# Substitutions in a nanobody modelled against an OmpR/PhoB-type domain

Target, an OmpR/PhoB-type domain-containing protein from Eubacteriales: MGEEKIPLTKSEYEISELLALNHGQVFSKEKIFESVFGYERESDSSAITEHVKNIRAKFARYGKKNIQTVWGIGYKWE

Starting nanobody (VHH, 121 residues): QVQLVESGGGLVQAGGSLRLSCAASGFTDPPLNYHWYRQAPGKEREWVAAINVVSGYTHYADSVKGRFTISRDNAKNTVYLQMNSLKPEDTAVYYCNVNVMSARREFLSYWGQGTQVTVSA

Predicted structure:
């Protein structure tokens, strides 16, 4: 039996939660940005690429590859 | 404490069927999704199937599509893997896995100890 724990920042948590709750569904950068940051935008959807990179780096330290890139389209949880 | 207990493994001839169960208990945060993984000797652990707790959406690895079905009985807090048309290459230890997002912004992942499935030619 095992337990793995990966601490996330607020943004990382919200992006990961969105994707994980919708396992297999592909989300564009724009859709993730709108769903997570919403009405008041301090930046644009390009920030999602950096957040996903950081989430992936954290997960990779534990051998996890749950966020997958669907090239030209966006990201999904697998 | 979260515990996952797999059962239903065994020895079966090619073409046969088995149904695996995963009994889950001890959650302090709601589970997000369950997965089945498998690991054959000398190989990396391989994802097999997933079910989302809220939506019921299921997803499968290409190697098992059409042969395996993941399902969940919410009242019994149990996840199943129905395995039909089994092949020798399905031989592996099968693990149940549950993912949880905690209120402290942590991704938590829990694993059972596994159940052996052996498919003879």
């Amino acid at each position: 039996m095992g337990e793995e724990k990966i601490p996330l920042t607020k943004s990382e948590y919200e992006i990961s939660e969105l994707l994980a709750l919708n396992h297999g569904q592909v989300f564009s950068k724009e859709k993730i940005f709108e769903s997570v940051f919403g009405y008041e935008r301090e930046s644009d959807s390009s920030a999602i690429t950096e957040h996903v990179k950081n989430i992936r780096a954290k997960f990779a330290r534990y051998g996890k590859k749950n966020i997958q890139t669907v090239w030209g389209i966006g990201y999904k949880w697998e | 404490q979260v515990q996952l207990v797999e059962s239903g493994g065994g020895l079966v001839q090619a073409g046969g069927s088995l149904r695996l169960s995963c009994a889950a208990s001890g959650f302090t945060d709601p589970p997000l999704n369950y997965h089945w993984y498998r690991q054959a000797p000398g190989k990396e652990r391989e994802w097999v199937a997933a079910i989302n707790v809220v939506s019921g959406y299921t997803h499968y690895a290409d190697s098992v599509k059409g042969r395996f079905t993941i399902s969940r009985d919410n009242a019994k807090n149990t996840v199943y893997l129905q395995m039909n048309s089994l092949k020798p290459e399905d031989t592996a230890v099968y693990y149940c896995n549950v993912n949880v997002m905690s209120a402290r912004r942590e991704f938590l992942s829990y694993w059972g100890q596994g159940t052996q499935v052996t498919v003879s030619a």

In the starting model, nanobody residues 105–111, in CDR3 and the adjoining framework, ran alongside the target's N-terminal strand, making backbone hydrogen bonds to target G2, E4, I6 and L8. F107 lay against target I6, F59, K64 and W77, and M101 against target helix residues Y13 and E17. CDR1 and CDR2 met target A20, L21 and H23.

All structures and changes in binding were computed, and none was checked by experiment. Numbering is sequential along each chain, and residues belong to the nanobody unless assigned to the target. Each variant was built on and compared with the reference, the best design up to that point.

## 1. V54->R/E106->Y

Predicted binding was improved. In CDR3, E106 had rested against target K5, whereas tyrosine also covered target P7. Aromatic rings stack well on proline and on lysine's aliphatic stem, which may explain the gain. In CDR2, R54 grazed target L21, where valine had made no stable contact. Both substitutions entered the reference.

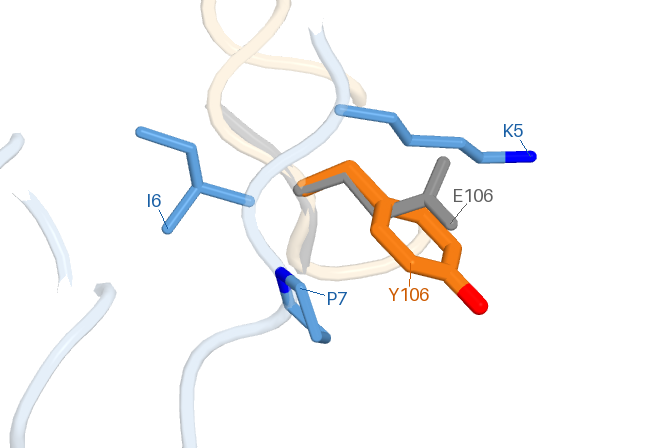
E106->Y beside target K5, I6 and P7, with the old side chain in gray, the new one in orange and target residues in blue. Here and below, any dashes link polar atoms that lie close in one sampled model; the text counts only contacts that most of the models share.

## 2. N99->E/F107->Y/Y110->F

The modelled interface improved. N99 had only brushed target K64, but the longer glutamate hydrogen-bonded to target N66 and W77 and lay against the latter, plausibly supplying a polar anchor. Y107 preserved the packing of phenylalanine, and F110 stayed on target E3. S109 gained a hydrogen bond to target E4, while N52 and H59 lost some contacts. All three substitutions were carried forward.

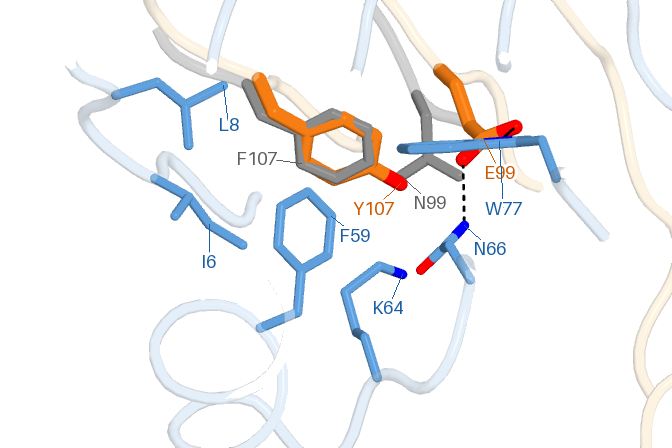
F107->Y and N99->E with target I6, F59, K64, N66 and W77.

## 3. S102->R/A103->R/R105->G

Predicted affinity fell sharply, and the reference was retained. G105 kept the backbone hydrogen bond to target L8 but had no side chain to cover target K10 and Y13. R102 lost serine's backbone hydrogen bond with target Y13, and both new arginines merely skimmed that ring. Weaker contact with this helix, and perhaps glycine's flexibility, could account for the decline.

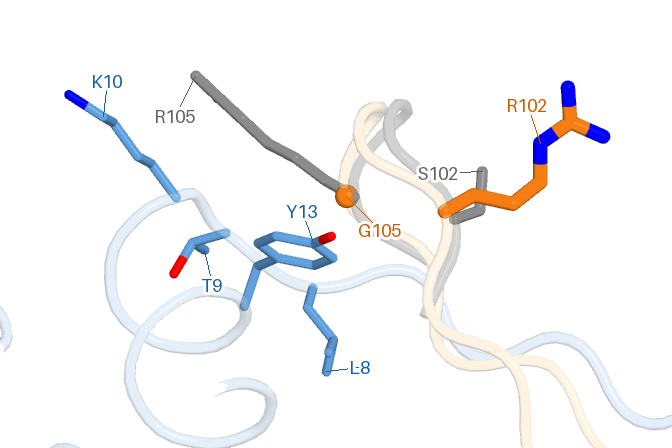
R105->G and S102->R near target L8, K10 and Y13.

## 4. R105->Y/Y107->M/S109->E

This variant was a much poorer predicted binder and was discarded. M107 still reached target F59 and W77 but no longer packed against target I6 or K64, suggesting that a flexible chain filled the space less well than a ring. Y105 kept arginine's contacts. E109 gave up serine's side-chain contacts with target E4 and formed a salt bridge with target K64, which did not rescue the combination.

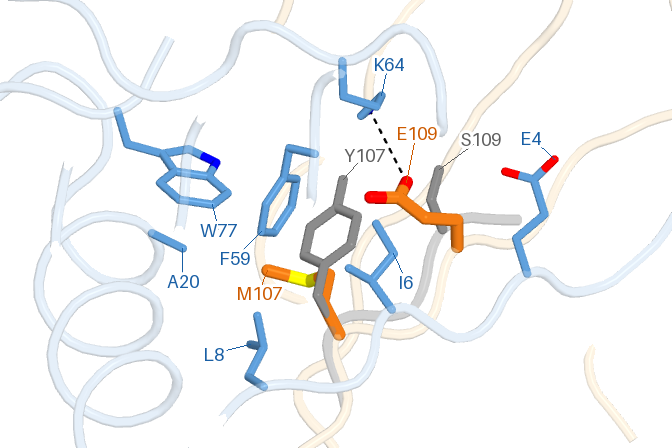
Y107->M and S109->E among target E4, I6, F59, K64 and W77.

## 5. L32->W/E99->M/L108->D/S109->Y

The modelled interface deteriorated severely, and the reference stood. The variant could not be placed reliably on the target, so its contacts were unknown. Methionine could not reproduce the hydrogen bonds of E99, and aspartate put a charge where L108 had lain on target K5. The bulkier residues at 32 and 109 may also have crowded target L21 and E4, respectively.

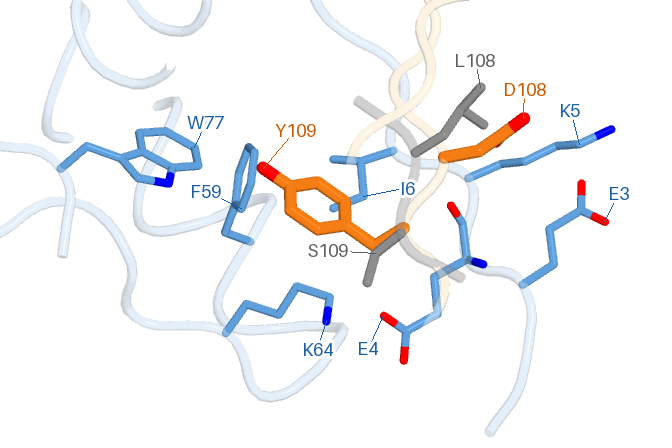
S109->Y and L108->D with target E3, E4, K5 and I6.

## 6. L32->I/N52->T/L108->I

Predicted affinity rose. I108 contacted target E3 as well as K5, and its β-branched side chain may have suited the extended backbone. In CDR1, I32 added target A20 to the existing contact with target L21. T52 lost asparagine's hydrogen bond to the backbone of target L21, while Y107 gained one to target K64. This variant became the reference.

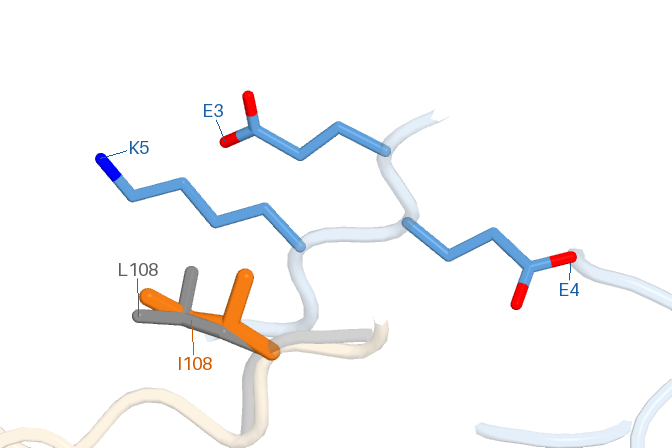
L108->I alongside target E3, E4 and K5.

## 7. T52->L/M101->Y/R105->N/Y107->I

Predicted binding was greatly reduced, and nothing was adopted. No dependable complex emerged, leaving the cause uncertain. Isoleucine removed the ring that had lain against target I6, F59, K64 and W77. A rigid tyrosine may have fitted poorly where M101 had followed target Y13, S16 and E17, and asparagine offered less reach than R105.

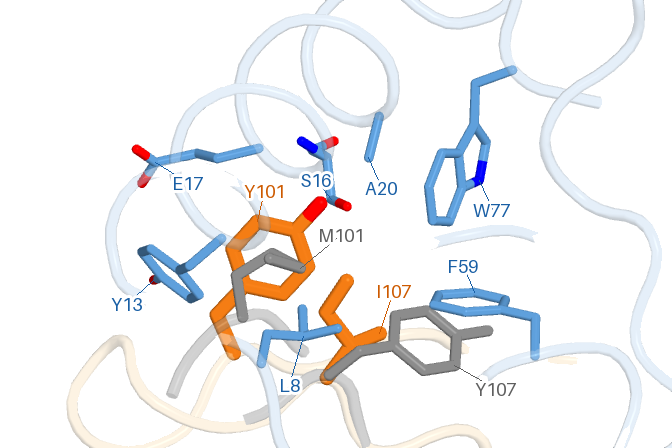
Y107->I and M101->Y with target Y13, S16, E17, F59 and W77.

## 8. V53->T/R105->G/Y106->E

The combination was computed to be unfavorable and was dropped. G105 again gave up the packing on target K10 and Y13. E106 made only glancing contacts where tyrosine had covered target K5 and P7, so the nearby lysine apparently offered little compensation. Position 53 had no stable target contact with either residue.

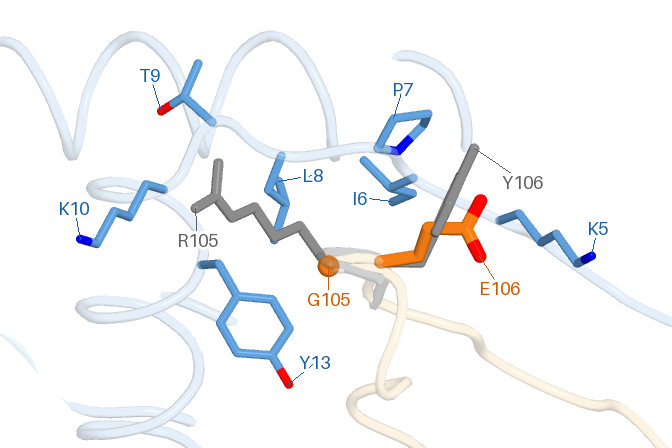
R105->G and Y106->E near target K5, P7, K10 and Y13.

## 9. R105->V/Y106->V/F110->S

Predicted affinity fell, leaving the reference in place. V105 packed against target L8 and Y13 but missed target K10, and V106 kept target K5 but lost P7. S110 replaced ring packing on target E3 with a hydrogen bond. All three side chains were smaller, so the loss may have reflected reduced coverage of the target surface.

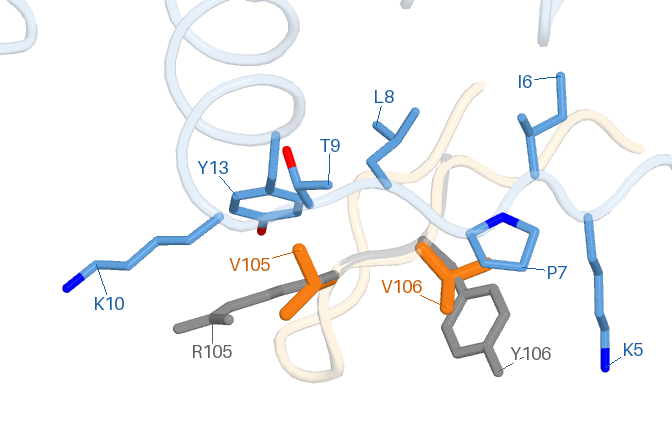
R105->V and Y106->V with target K5, P7, L8, K10 and Y13.

## 10. D29->Y/S55->D

The variant was a poorer predicted binder and was not kept. Neither position 29 in CDR1 nor 55 in CDR2 engaged the target before or after. Small shifts occurred elsewhere, with I32 leaving target A20 and W47 meeting target E78, but the contacts gave no clear explanation.

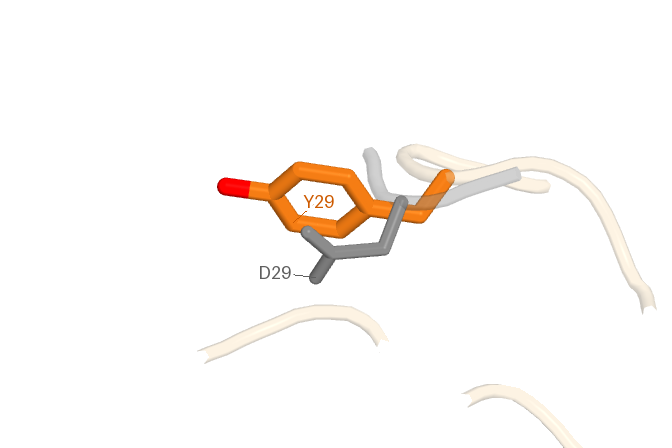
D29->Y, with no target residue near enough to be drawn.

## 11. Y106->E/Y107->F/F110->Y

The modelled interface deteriorated, so the reference was unchanged. E106 again lost firm contact with target K5 and P7. F107 packed as tyrosine had but, lacking the hydroxyl, made no hydrogen bond to target K64. Y110 remained on target E3. All three substitutions restored starting residues, and the losses at 106 and 107 were plausible contributors.

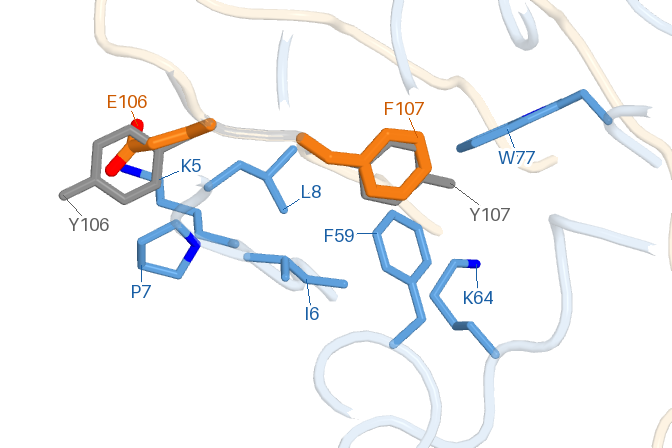
Y107->F and Y106->E with target K5, I6, P7, F59, K64 and W77.

## 12. Y106->N/Y107->F/I108->V

Predicted binding was strongly reduced, and the variant was set aside. Its position on the target was too uncertain for contacts to be read. The substitutions removed the ring over target P7, the hydroxyl near target K64 and some of the bulk against target E3 and K5. Trimming consecutive residues may have loosened the strand pairing.

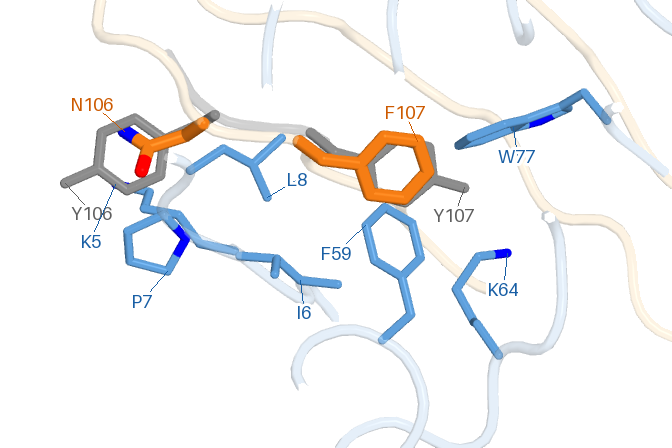
Y107->F and Y106->N near target K5, P7, F59, K64 and W77.

## 13. I32->V/M101->L/R105->G

This set was computed to be highly unfavorable and was not retained. V32 held target L21 but lost A20, L101 held target Y13 and E17 but lost S16, and G105 kept only its backbone bond to target L8. Each lost contact lay on the same stretch of target helix, suggesting a cumulative cost from shorter side chains.

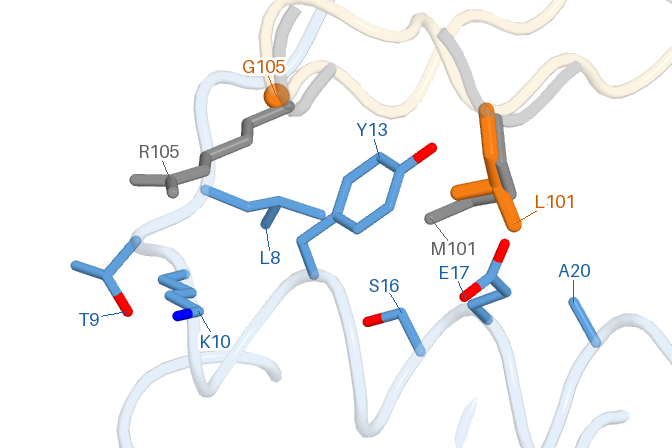
M101->L and R105->G facing target K10, Y13, S16 and E17.

## 14. D29->Y/Y34->M

Predicted binding was reduced, and the reference was kept. Neither CDR1 position had a lasting target contact in either design, although M101 lost its backbone hydrogen bond with target Y13. Y34 may have supported the binding loops, but the contacts did not establish a cause.

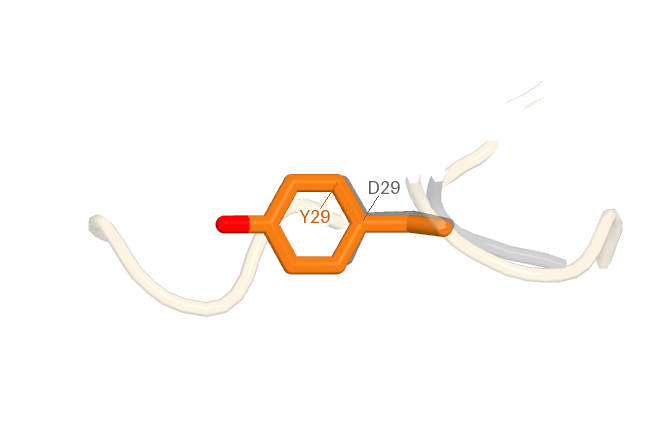
D29->Y, shown without target residues because none lies close enough.

## 15. D29->Y/Y57->S/V100->T/R104->E

The variant was a better predicted binder, and all four substitutions joined the reference. None of the new residues made stable target contact, and S57 lost tyrosine's marginal contact with target H23. Elsewhere, W47 gained packing on target E78, while H35, M101 and W111 lost contacts. These changes did not explain the gain, which may have involved loop conformation or charge. D29->Y had also appeared in two poorer variants and could not be credited alone.

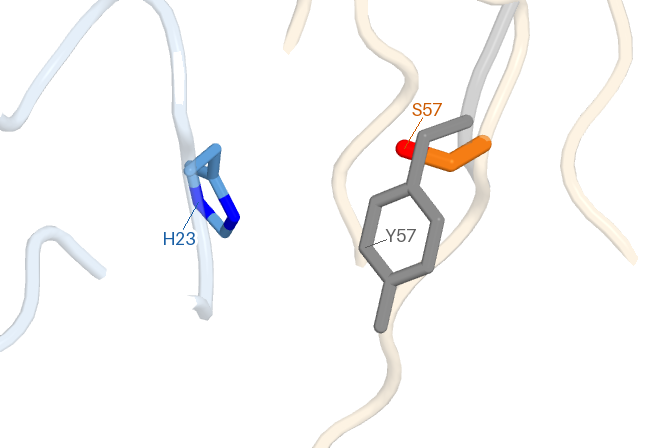
Y57->S beside target H23.

## 16. H59->Y/E99->D/Y107->F

Predicted affinity dropped steeply, and the reference was preserved. The shorter D99 formed a salt bridge with target K64 but lost the hydrogen bonds to target N66 and W77, suggesting that reach mattered beyond charge. F107 again lacked the hydrogen bond to target K64. Y59 kept histidine's contacts with target H23 and added target G24, although N33 and A50 no longer packed on target H23.

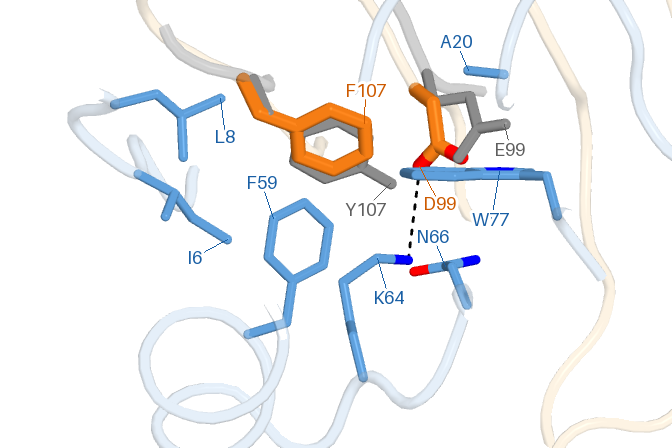
Y107->F and E99->D with target F59, K64, N66 and W77.

## 17. Y106->E/F110->Y

This pair was computed to be unfavorable and was not carried forward. Tyrosine at 106 had covered target K5, I6 and P7, which glutamate only grazed. Y110 contacted target E3 as phenylalanine had. The lost ring at 106 was therefore the likelier cause, consistent with variants 1, 8 and 11, although it was never tested alone.

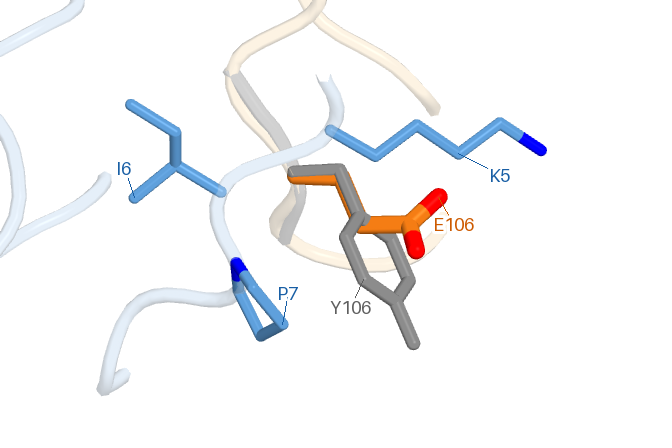
Y106->E next to target K5, I6 and P7.

## 18. R105->L/Y107->W/F110->W

Predicted binding was essentially unchanged, and the reference remained. L105 reproduced the packing on target K10 and Y13, suggesting that arginine's charge was dispensable, and W110 stayed on target E3. W107 kept target F59 and W77 but shifted from target I6 and K64 toward L8, Y13, S16, E17 and A20. M101 lost its packing on that helix, so tryptophan appeared to replace existing contacts with its own.

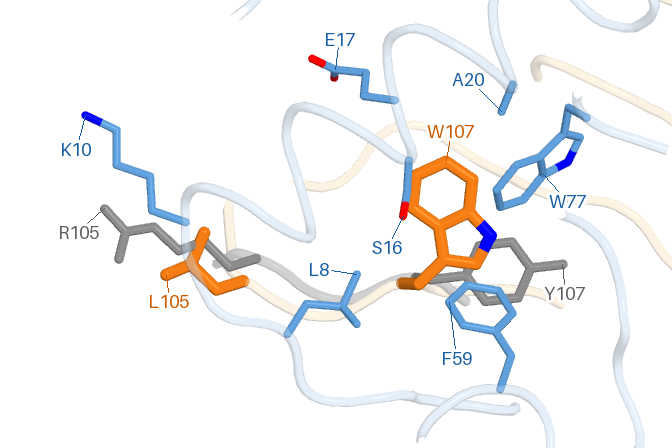
Y107->W and R105->L among target L8, K10, S16, E17, A20, F59 and W77.

## The final design and the target's preferences

Variant 15 was the best overall, combining the substitutions of variants 1, 2, 6 and 15. It was a far better predicted binder than the starting nanobody, and its interface was modelled with confidence.

Final sequence: QVQLVESGGGLVQAGGSLRLSCAASGFTYPPINYHWYRQAPGKEREWVAAITVRSGSTHYADSVKGRFTISRDNAKNTVYLQMNSLKPEDTAVYYCNVETMSAERYYISFWGQGTQVTVSA

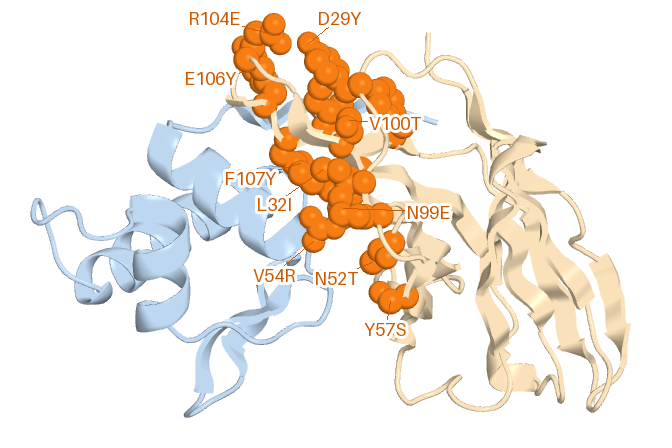
The final complex, with the target in pale blue, the nanobody in pale orange and side chains differing from the start as orange spheres.

The predictions favored an extended CDR3 paired with the target's N-terminal strand through the backbone of residues 105, 107, 109 and 111. Because substitutions were always combined, the side-chain preferences are inferences. Position 107 suited an aromatic ring against target F59 and W77, with tyrosine also hydrogen-bonding to target K64 and tryptophan tolerated in one combination. Position 106 suited tyrosine over target K5 and P7, and position 99 a glutamate long enough to reach target N66 and W77.

Around these, the models favored arginine or possibly leucine at 105 against target K10 and Y13, and methionine at 101 along the same helix. Isoleucine at 108, serine at 109 and a ring at 110 complemented target E3, E4 and K5. At the other edge, I32, N33, R54 and H59 held target residues 20–23 through packing and hydrogen bonds, largely to the target's backbone.

The predictions argued against glycine at 105, small or acidic residues at 106, non-aromatic residues at 107, and aspartate or methionine at 99. They also gave no support to trading established packing or hydrogen bonds for a salt bridge with target K64.